# Shaping a nanobody against ribosomal protein uS19

The target is small ribosomal subunit protein uS19: MPRSLKKGPFVDDHLIKKVDTQNEAGTKNVIKTWSRRSMIVPAMLGHTIAVHNGKTHIPVFVTESMVGHKLGEFSPTRTFRGHVKDDRKSKRR

The starting nanobody is: QLQLVESGGGLVQAGGSLRLSCTASGFVSYMGWFRQGPGKEREFVASIKWSSGTTYYADSVKGRFTISRDNAKNTLYLQMNSLKSEDTAVYYCAALARPRGSSSSYYVYWGKGTRVTVSS

Backbone model:
């Protein structure tokens, strides 16, 4: 795996493979992924991608306005992760 | 390292047409166009899956822009018709491809951009 210290847009191979397989088959089944850092690409339009937020997979229906953004932007870490809780301490889950 | 070379930008009157080209130096999985207008975020315009030719368009350009590709020349095209002043932007060629020597991830590669100015 190429190591990049600078964040750049990329797409995990397993994710795009699942998307391509469904597009070829004409199916729109939910695709589970842990790849919050993957860029949303046009092939994903109209799919529901369930993106893991550290606790559960949050379904994201991909629309045009999302292309070019990262999947994780649409699967918020609703619980306080370490970085989010620096001003508060009420993590319940 | 994958290289993308764009051409075809320029100044055109509203209602006119331009054709953008982008040649990739290696294998690509997808190619497409993004644009960034003055004071705006970069936005998706159109893309194509290289192997199948399946196309995707932003709503704002459907019916006016046509994306296509030539597999033999490894070249992406964008035919832009009925141009409007809001189409003024730097247009970036983008490609999804694996870096040479990688088998686990795709990266988005960007061209340097070509300027399109639509005058009223």
């Amino acid at each position: 795996m190429p190591r990049s210290l600078k964040k750049g847009p990329f797409v995990d191979d397993h994710l795009i493979k699942k998307v391509d397989t469904q597009n070829e088959a004409g199916t729109k089944n939910v695709i589970k992924t842990w790849s919050r850092r993957s860029m949303i690409v046009p092939a994903m339009l109209g799919h529901t991608i369930a993106v893991h937020n550290g606790k559960t997979h949050i379904p994201v229906f991909v629309t045009e306005s999302m292309v070019g953004h990262k999947l994780g932007e649409f699967s918020p870490t609703r619980t306080f992760r370490g970085h989010v809780k620096d001003d508060r301490k009420s993590k319940r889950r | 390292q994958l290289q993308l070379v764009e051409s075809g930008g320029g100044l055109v009157q509203a209602g006119g047409s331009l054709r953008l080209s982008c040649t990739a130096s290696g294998f690509v999985s997808y190619m497409g166009w993004f644009r960034q207008g003055p004071g705006k975020e970069r936005e998706f315009v159109a893309s194509i899956k290289w192997s199948s030719g399946t196309t995707y368009y932003a709503d704002s350009v459907k019916g006016r822009f046509t994306i296509s590709r030539d597999n033999a020349k490894n070249t992406l095209y964008l035919q832009m018709n009925s141009l409007k002043s809001e189409d003024t932007a730097v247009y970036y060629c983008a490609a999804l491809a694996r870096p040479r020597g990688s088998s686990s991830s795709y990266y988005v590669y960007w061209g340097k951009g070509t300027r399109v100015t639509v005058s009223s």

The site on uS19 includes a strand from Gly8 to Asp12, a helix carrying Asp13, Ile16 and Asp20, and a nonpolar patch around Met39, Pro42 and Val67. Each chain is numbered sequentially, without an antibody numbering scheme.

No experiment stands behind these structures or outcomes; all are computed predictions. Every substitution is in the nanobody, and each design is compared with its parent, the best design so far. The first parent, the starting nanobody, has no reliably modelled position on the target.

## The binding loops and neighbouring framework

The first design puts phenylalanine in place of Tyr30 in the first binding loop, CDR1, with tyrosine in place of Ser102 and glutamine in place of Val108 in the third, CDR3. If these substitutions are made, the nanobody is predicted to bind worse. Neither complex is certain enough to explain why.

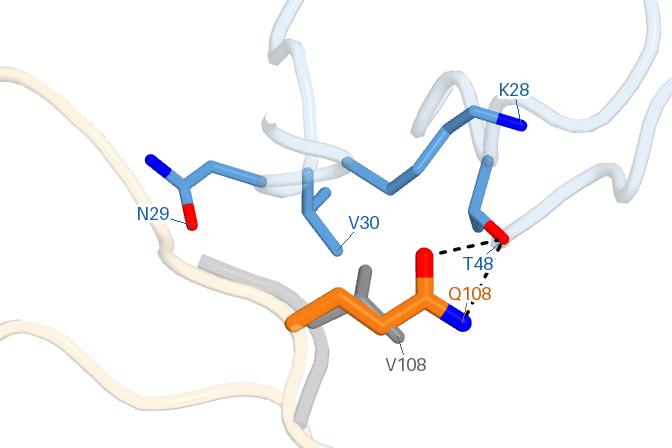
Glutamine (orange) in place of Val108 (gray), with the parent overlaid on the new pose, beside target Lys28, Asn29, Val30 and Thr48 (blue). Throughout, dashed lines are the polar contacts of just the one model drawn; the discussion ignores those that don't recur across predictions.

With valine in place of Tyr30, threonine in place of Leu96 and histidine in place of Tyr106, predicted binding trails the parent's. All three side chains shrink, possibly costing nonpolar surface, but their contacts are unknown.

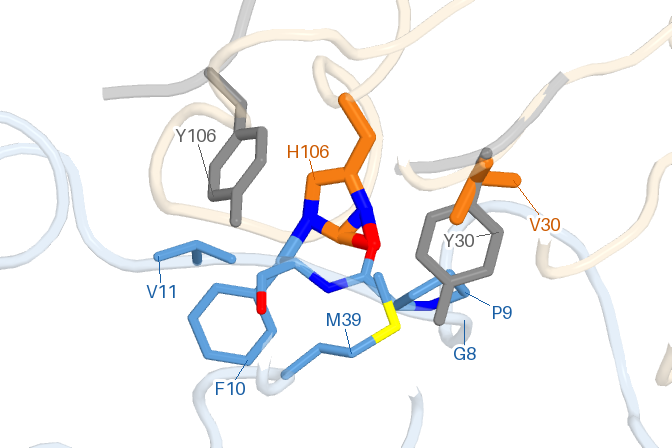
Histidine in place of Tyr106 and valine in place of Tyr30, parent overlaid, beside target Gly8 through Val11 and Met39.

With arginine in place of Lys49 in CDR2, lysine in place of Arg98 and tryptophan in place of Tyr107, the modelled interface is about as good as the parent's. Each substitution preserves charge or aromatic character. The pose remains uncertain, and the parent stays.

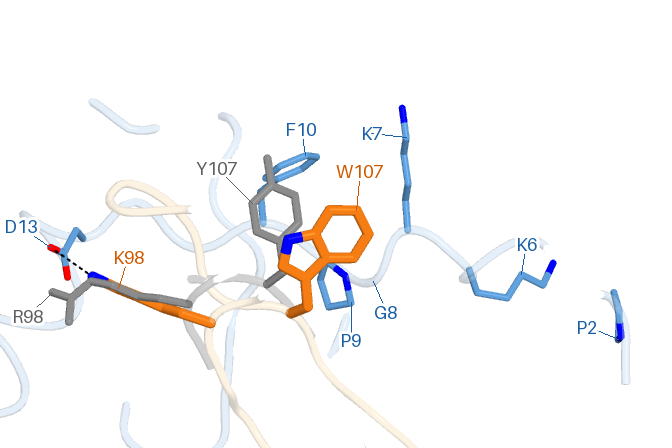
Tryptophan in place of Tyr107 and lysine in place of Arg98, near target Pro9, Phe10 and Asp13.

Aspartate in place of Leu96, glycine in place of Ser105 and methionine in place of Tyr106 are together predicted to disfavor complex formation. Added charge and flexibility might unsettle CDR3, though no dependable structure shows this.

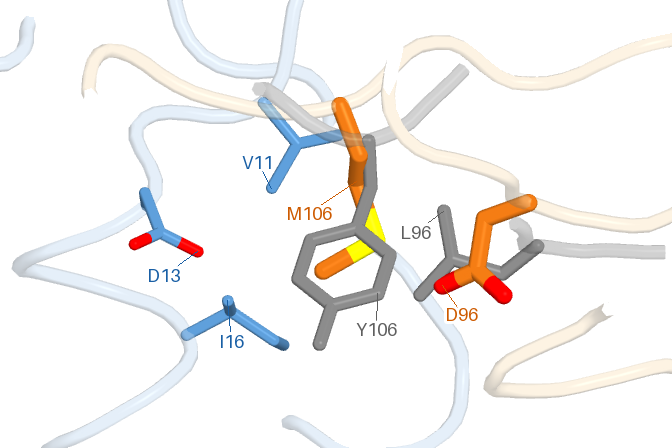
Methionine in place of Tyr106 and aspartate in place of Leu96, near target Val11, Asp13 and Ile16.

With glutamate in place of Leu96 and isoleucine in place of Tyr107, computed binding is worse than the parent's. CDR3 again gains an acid and loses a ring, and either could be responsible.

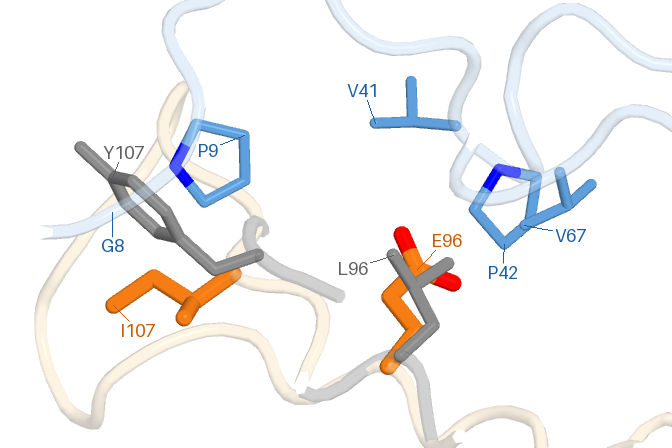
Glutamate in place of Leu96 and isoleucine in place of Tyr107, parent overlaid, near target Pro9, Pro42 and Val67.

What isoleucine in place of Ser47 and leucine in place of Pro99 do is reduce predicted binding. One adds bulk just before CDR2 and the other frees the CDR3 backbone, but no trustworthy contacts explain the loss.

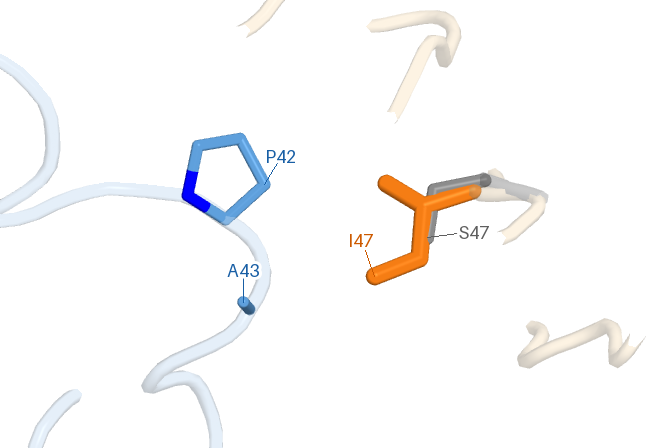
Isoleucine in place of Ser47, parent overlaid, beside target Pro42 and Ala43.

If arginine goes in place of Ser47, and phenylalanine in place of both Leu96 and Arg98, the nanobody is expected to bind worse. Extra aromatic surface does not settle it onto the target.

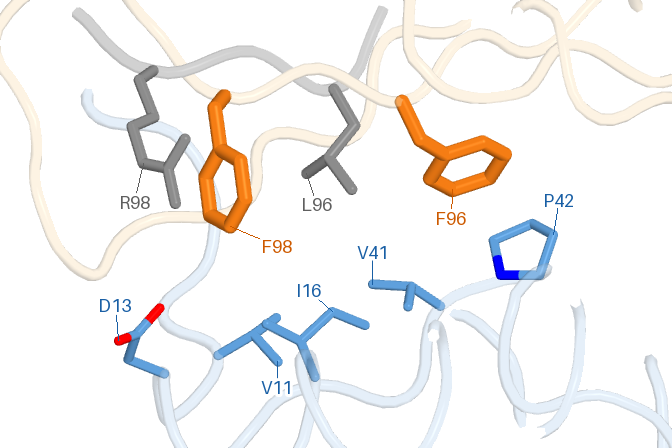
Phenylalanine in place of Leu96 and Arg98, near target Val11, Asp13, Ile16 and Pro42.

With glutamine in place of Leu96, glycine in place of Ser102 and lysine in place of Val108, modelled binding falls behind the parent's. Losing two hydrophobic side chains may matter, though the placement remains doubtful.

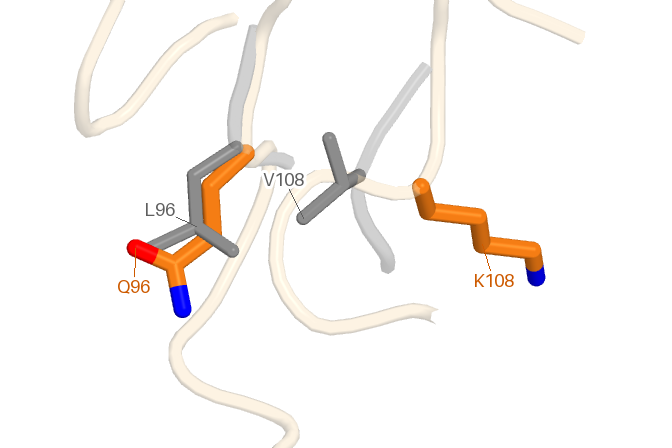
Lysine in place of Val108 and glutamine in place of Leu96, with the parent overlaid on the new pose.

With isoleucine in place of Ser47, valine in place of Leu96 and tryptophan in place of Val108, the predicted interface is poorer. The pose is unresolved, but hydrophobicity alone seems insufficient.

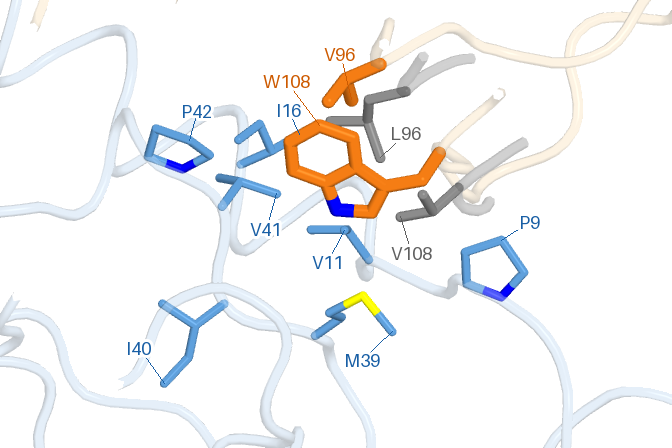
Tryptophan in place of Val108 and valine in place of Leu96, near target Pro9, Val11 and Met39.

Phenylalanine in place of Tyr30 and methionine in place of Tyr56, just beyond CDR2, are expected to hinder complex formation. Both remove a hydroxyl, although no lost hydrogen bond can be identified.

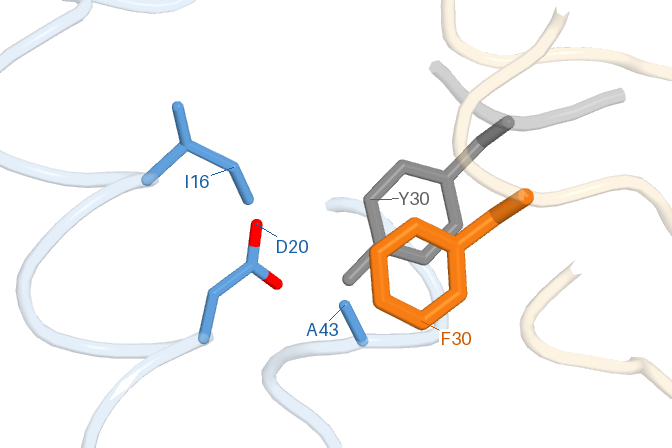
Phenylalanine in place of Tyr30, near target Ile16, Asp20 and Ala43.

With methionine in place of Tyr30, valine in place of Ser47 and phenylalanine in place of Tyr106, predicted binding is weaker than the parent's. All three positions become less polar, and no clear binding mode emerges.

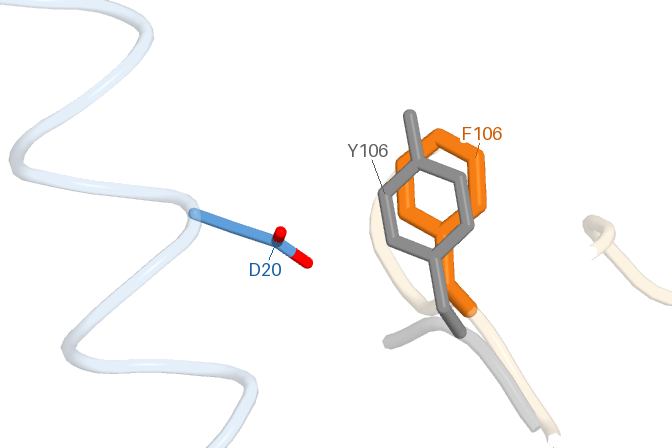
Phenylalanine in place of Tyr106, parent overlaid, beside target Asp20.

## Facing the target helix

What arginine in place of Tyr30 and tryptophan in place of Tyr107 do is boost predicted binding greatly. A well-defined pose appears. Arg30 lies against target Ile16 and forms a salt bridge with target Asp20, while Trp107 rests on target Phe10.

Arginine's hydrocarbon stem and charged tip plausibly suit this mixed helix face. Trp107 appeared earlier without a gain, which points toward Arg30, but neither substitution is tested alone. This design becomes the parent.

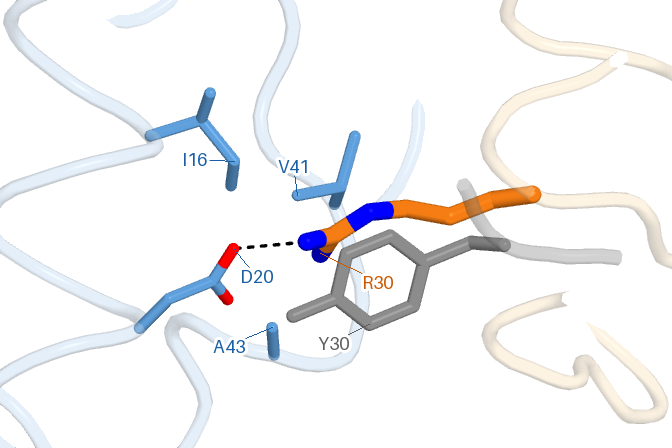
Arginine in place of Tyr30, near target Ile16, Asp20, Val41 and Ala43.

If leucine goes in place of Arg30 and tryptophan in place of Arg98, the nanobody is predicted to bind far worse. The parent's arginines pair with target Asp20 and Asp13, respectively. Neither replacement can form a salt bridge, which may explain why the pose becomes uncertain again.

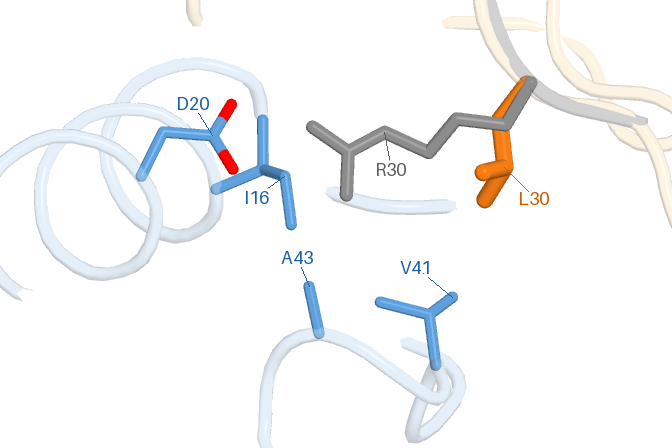
Leucine in place of Arg30, overlaid on the parent's pose, near target Ile16 and Asp20.

With glycine in place of Ser47, isoleucine in place of Arg98 and lysine in place of Tyr106, computed binding trails the parent's. Gly47 gives up a glancing contact with target Pro42, and Ile98 loses the bridge to target Asp13. Lys106 keeps the backbone hydrogen bond to target Val11 but lacks tyrosine's packing against Ile16. Nanobody Trp110 also leaves target Leu5, so several losses may contribute.

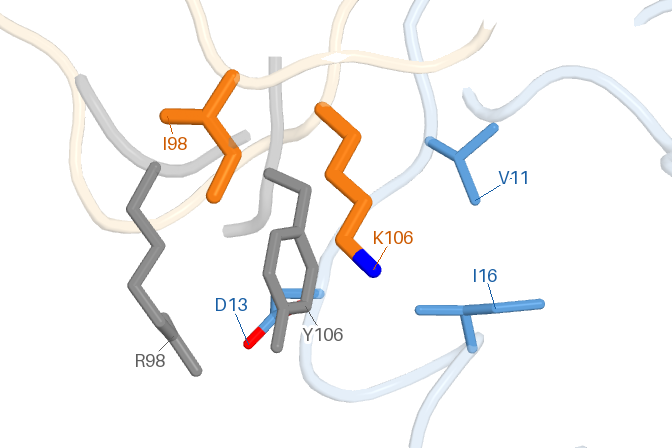
Lysine in place of Tyr106 and isoleucine in place of Arg98, near target Val11, Asp13 and Ile16.

## Along the target strand

With valine in place of Ser105, phenylalanine in place of Tyr106 and leucine in place of Val108, the modelled interface is worse than the parent's. Backbone hydrogen bonds to target Val11 and Pro9 persist, as does the existing packing. Val105 even adds contact with target Asp12, and Phe106 with target Asp13. The contacts therefore do not explain the decline.

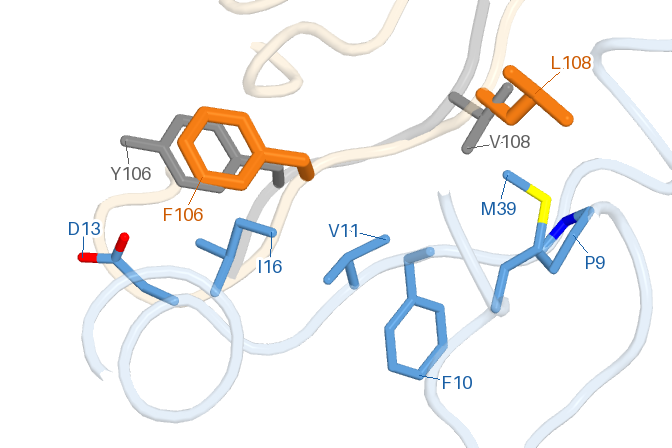
Phenylalanine in place of Tyr106 and leucine in place of Val108, near target Pro9, Val11, Asp13, Ile16 and Met39.

Aspartate in place of Ser29, tyrosine in place of Gly101 and arginine in place of Ser105 are predicted to favor complex formation strongly, and all three are kept. Arg105 retains serine's contact with target Phe10 and adds packing and a salt bridge with Asp12, despite approaching the target's positive Arg37. Tyr101, like the glycine before it, makes no lasting contact. Asp29 sits near the like-charged target Asp20, whereas serine had no steady partner.

Elsewhere, Tyr106 gains contact with target Asp13 and Trp107 with target Pro9, while Lys49 loses its bridge to target Asp20. Arg105 offers the most plausible explanation for the gain, but no design isolates it.

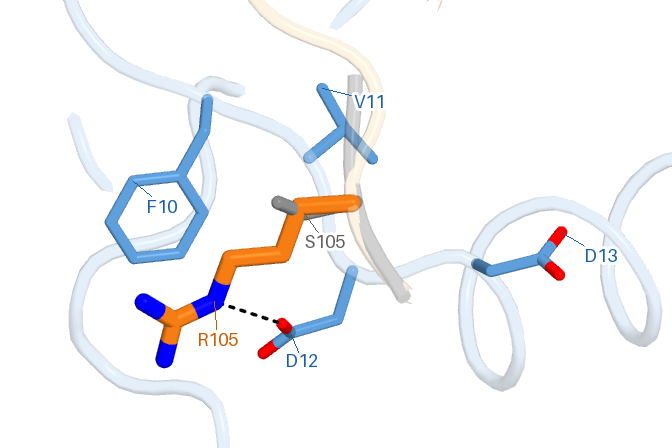
Arginine in place of Ser105, beside target Phe10, Val11, Asp12 and Asp13.

## The whole interface

The best design carries Asp29, Arg30, Tyr101, Arg105 and Trp107, and is predicted to bind far better than the starting nanobody: QLQLVESGGGLVQAGGSLRLSCTASGFVDRMGWFRQGPGKEREFVASIKWSSGTTYYADSVKGRFTISRDNAKNTLYLQMNSLKSEDTAVYYCAALARPRYSSSRYWVYWGKGTRVTVSS

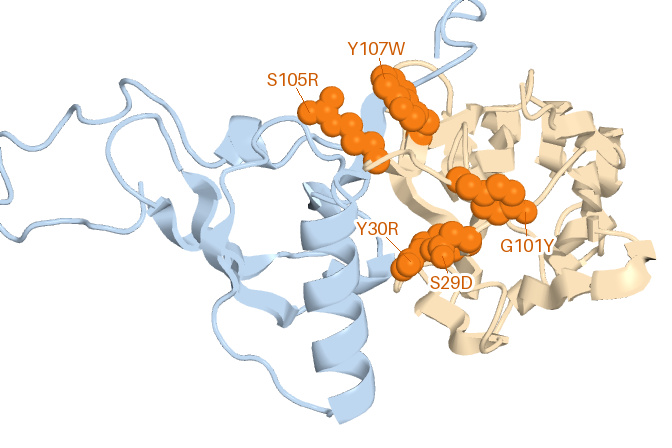
The final complex, with uS19 pale blue, the nanobody pale orange and the substituted side chains as orange spheres.

The predictions favor a CDR3 that runs along the target strand, with nanobody Ser104, Tyr106 and Val108 making backbone hydrogen bonds to target Asp13, Val11 and Pro9, and Trp107 covering target Pro9 and Phe10. They also favor long, positive side chains at nanobody positions 30, 98 and 105, opposite target Asp20, Asp13 and Asp12. Framework aromatics Phe34, Phe44 and Tyr56 cover the nonpolar patch.

They further favor keeping leucine at 96 against target Val11, a small serine at 47 beside target Pro42, tyrosine at 106 and a compact valine at 108. Every design replacing one of these fares worse, although always alongside other substitutions. The changes to avoid appear to be trading the salt-bridging arginines for hydrophobic residues, and adding charge or bulk where nonpolar side chains already fit.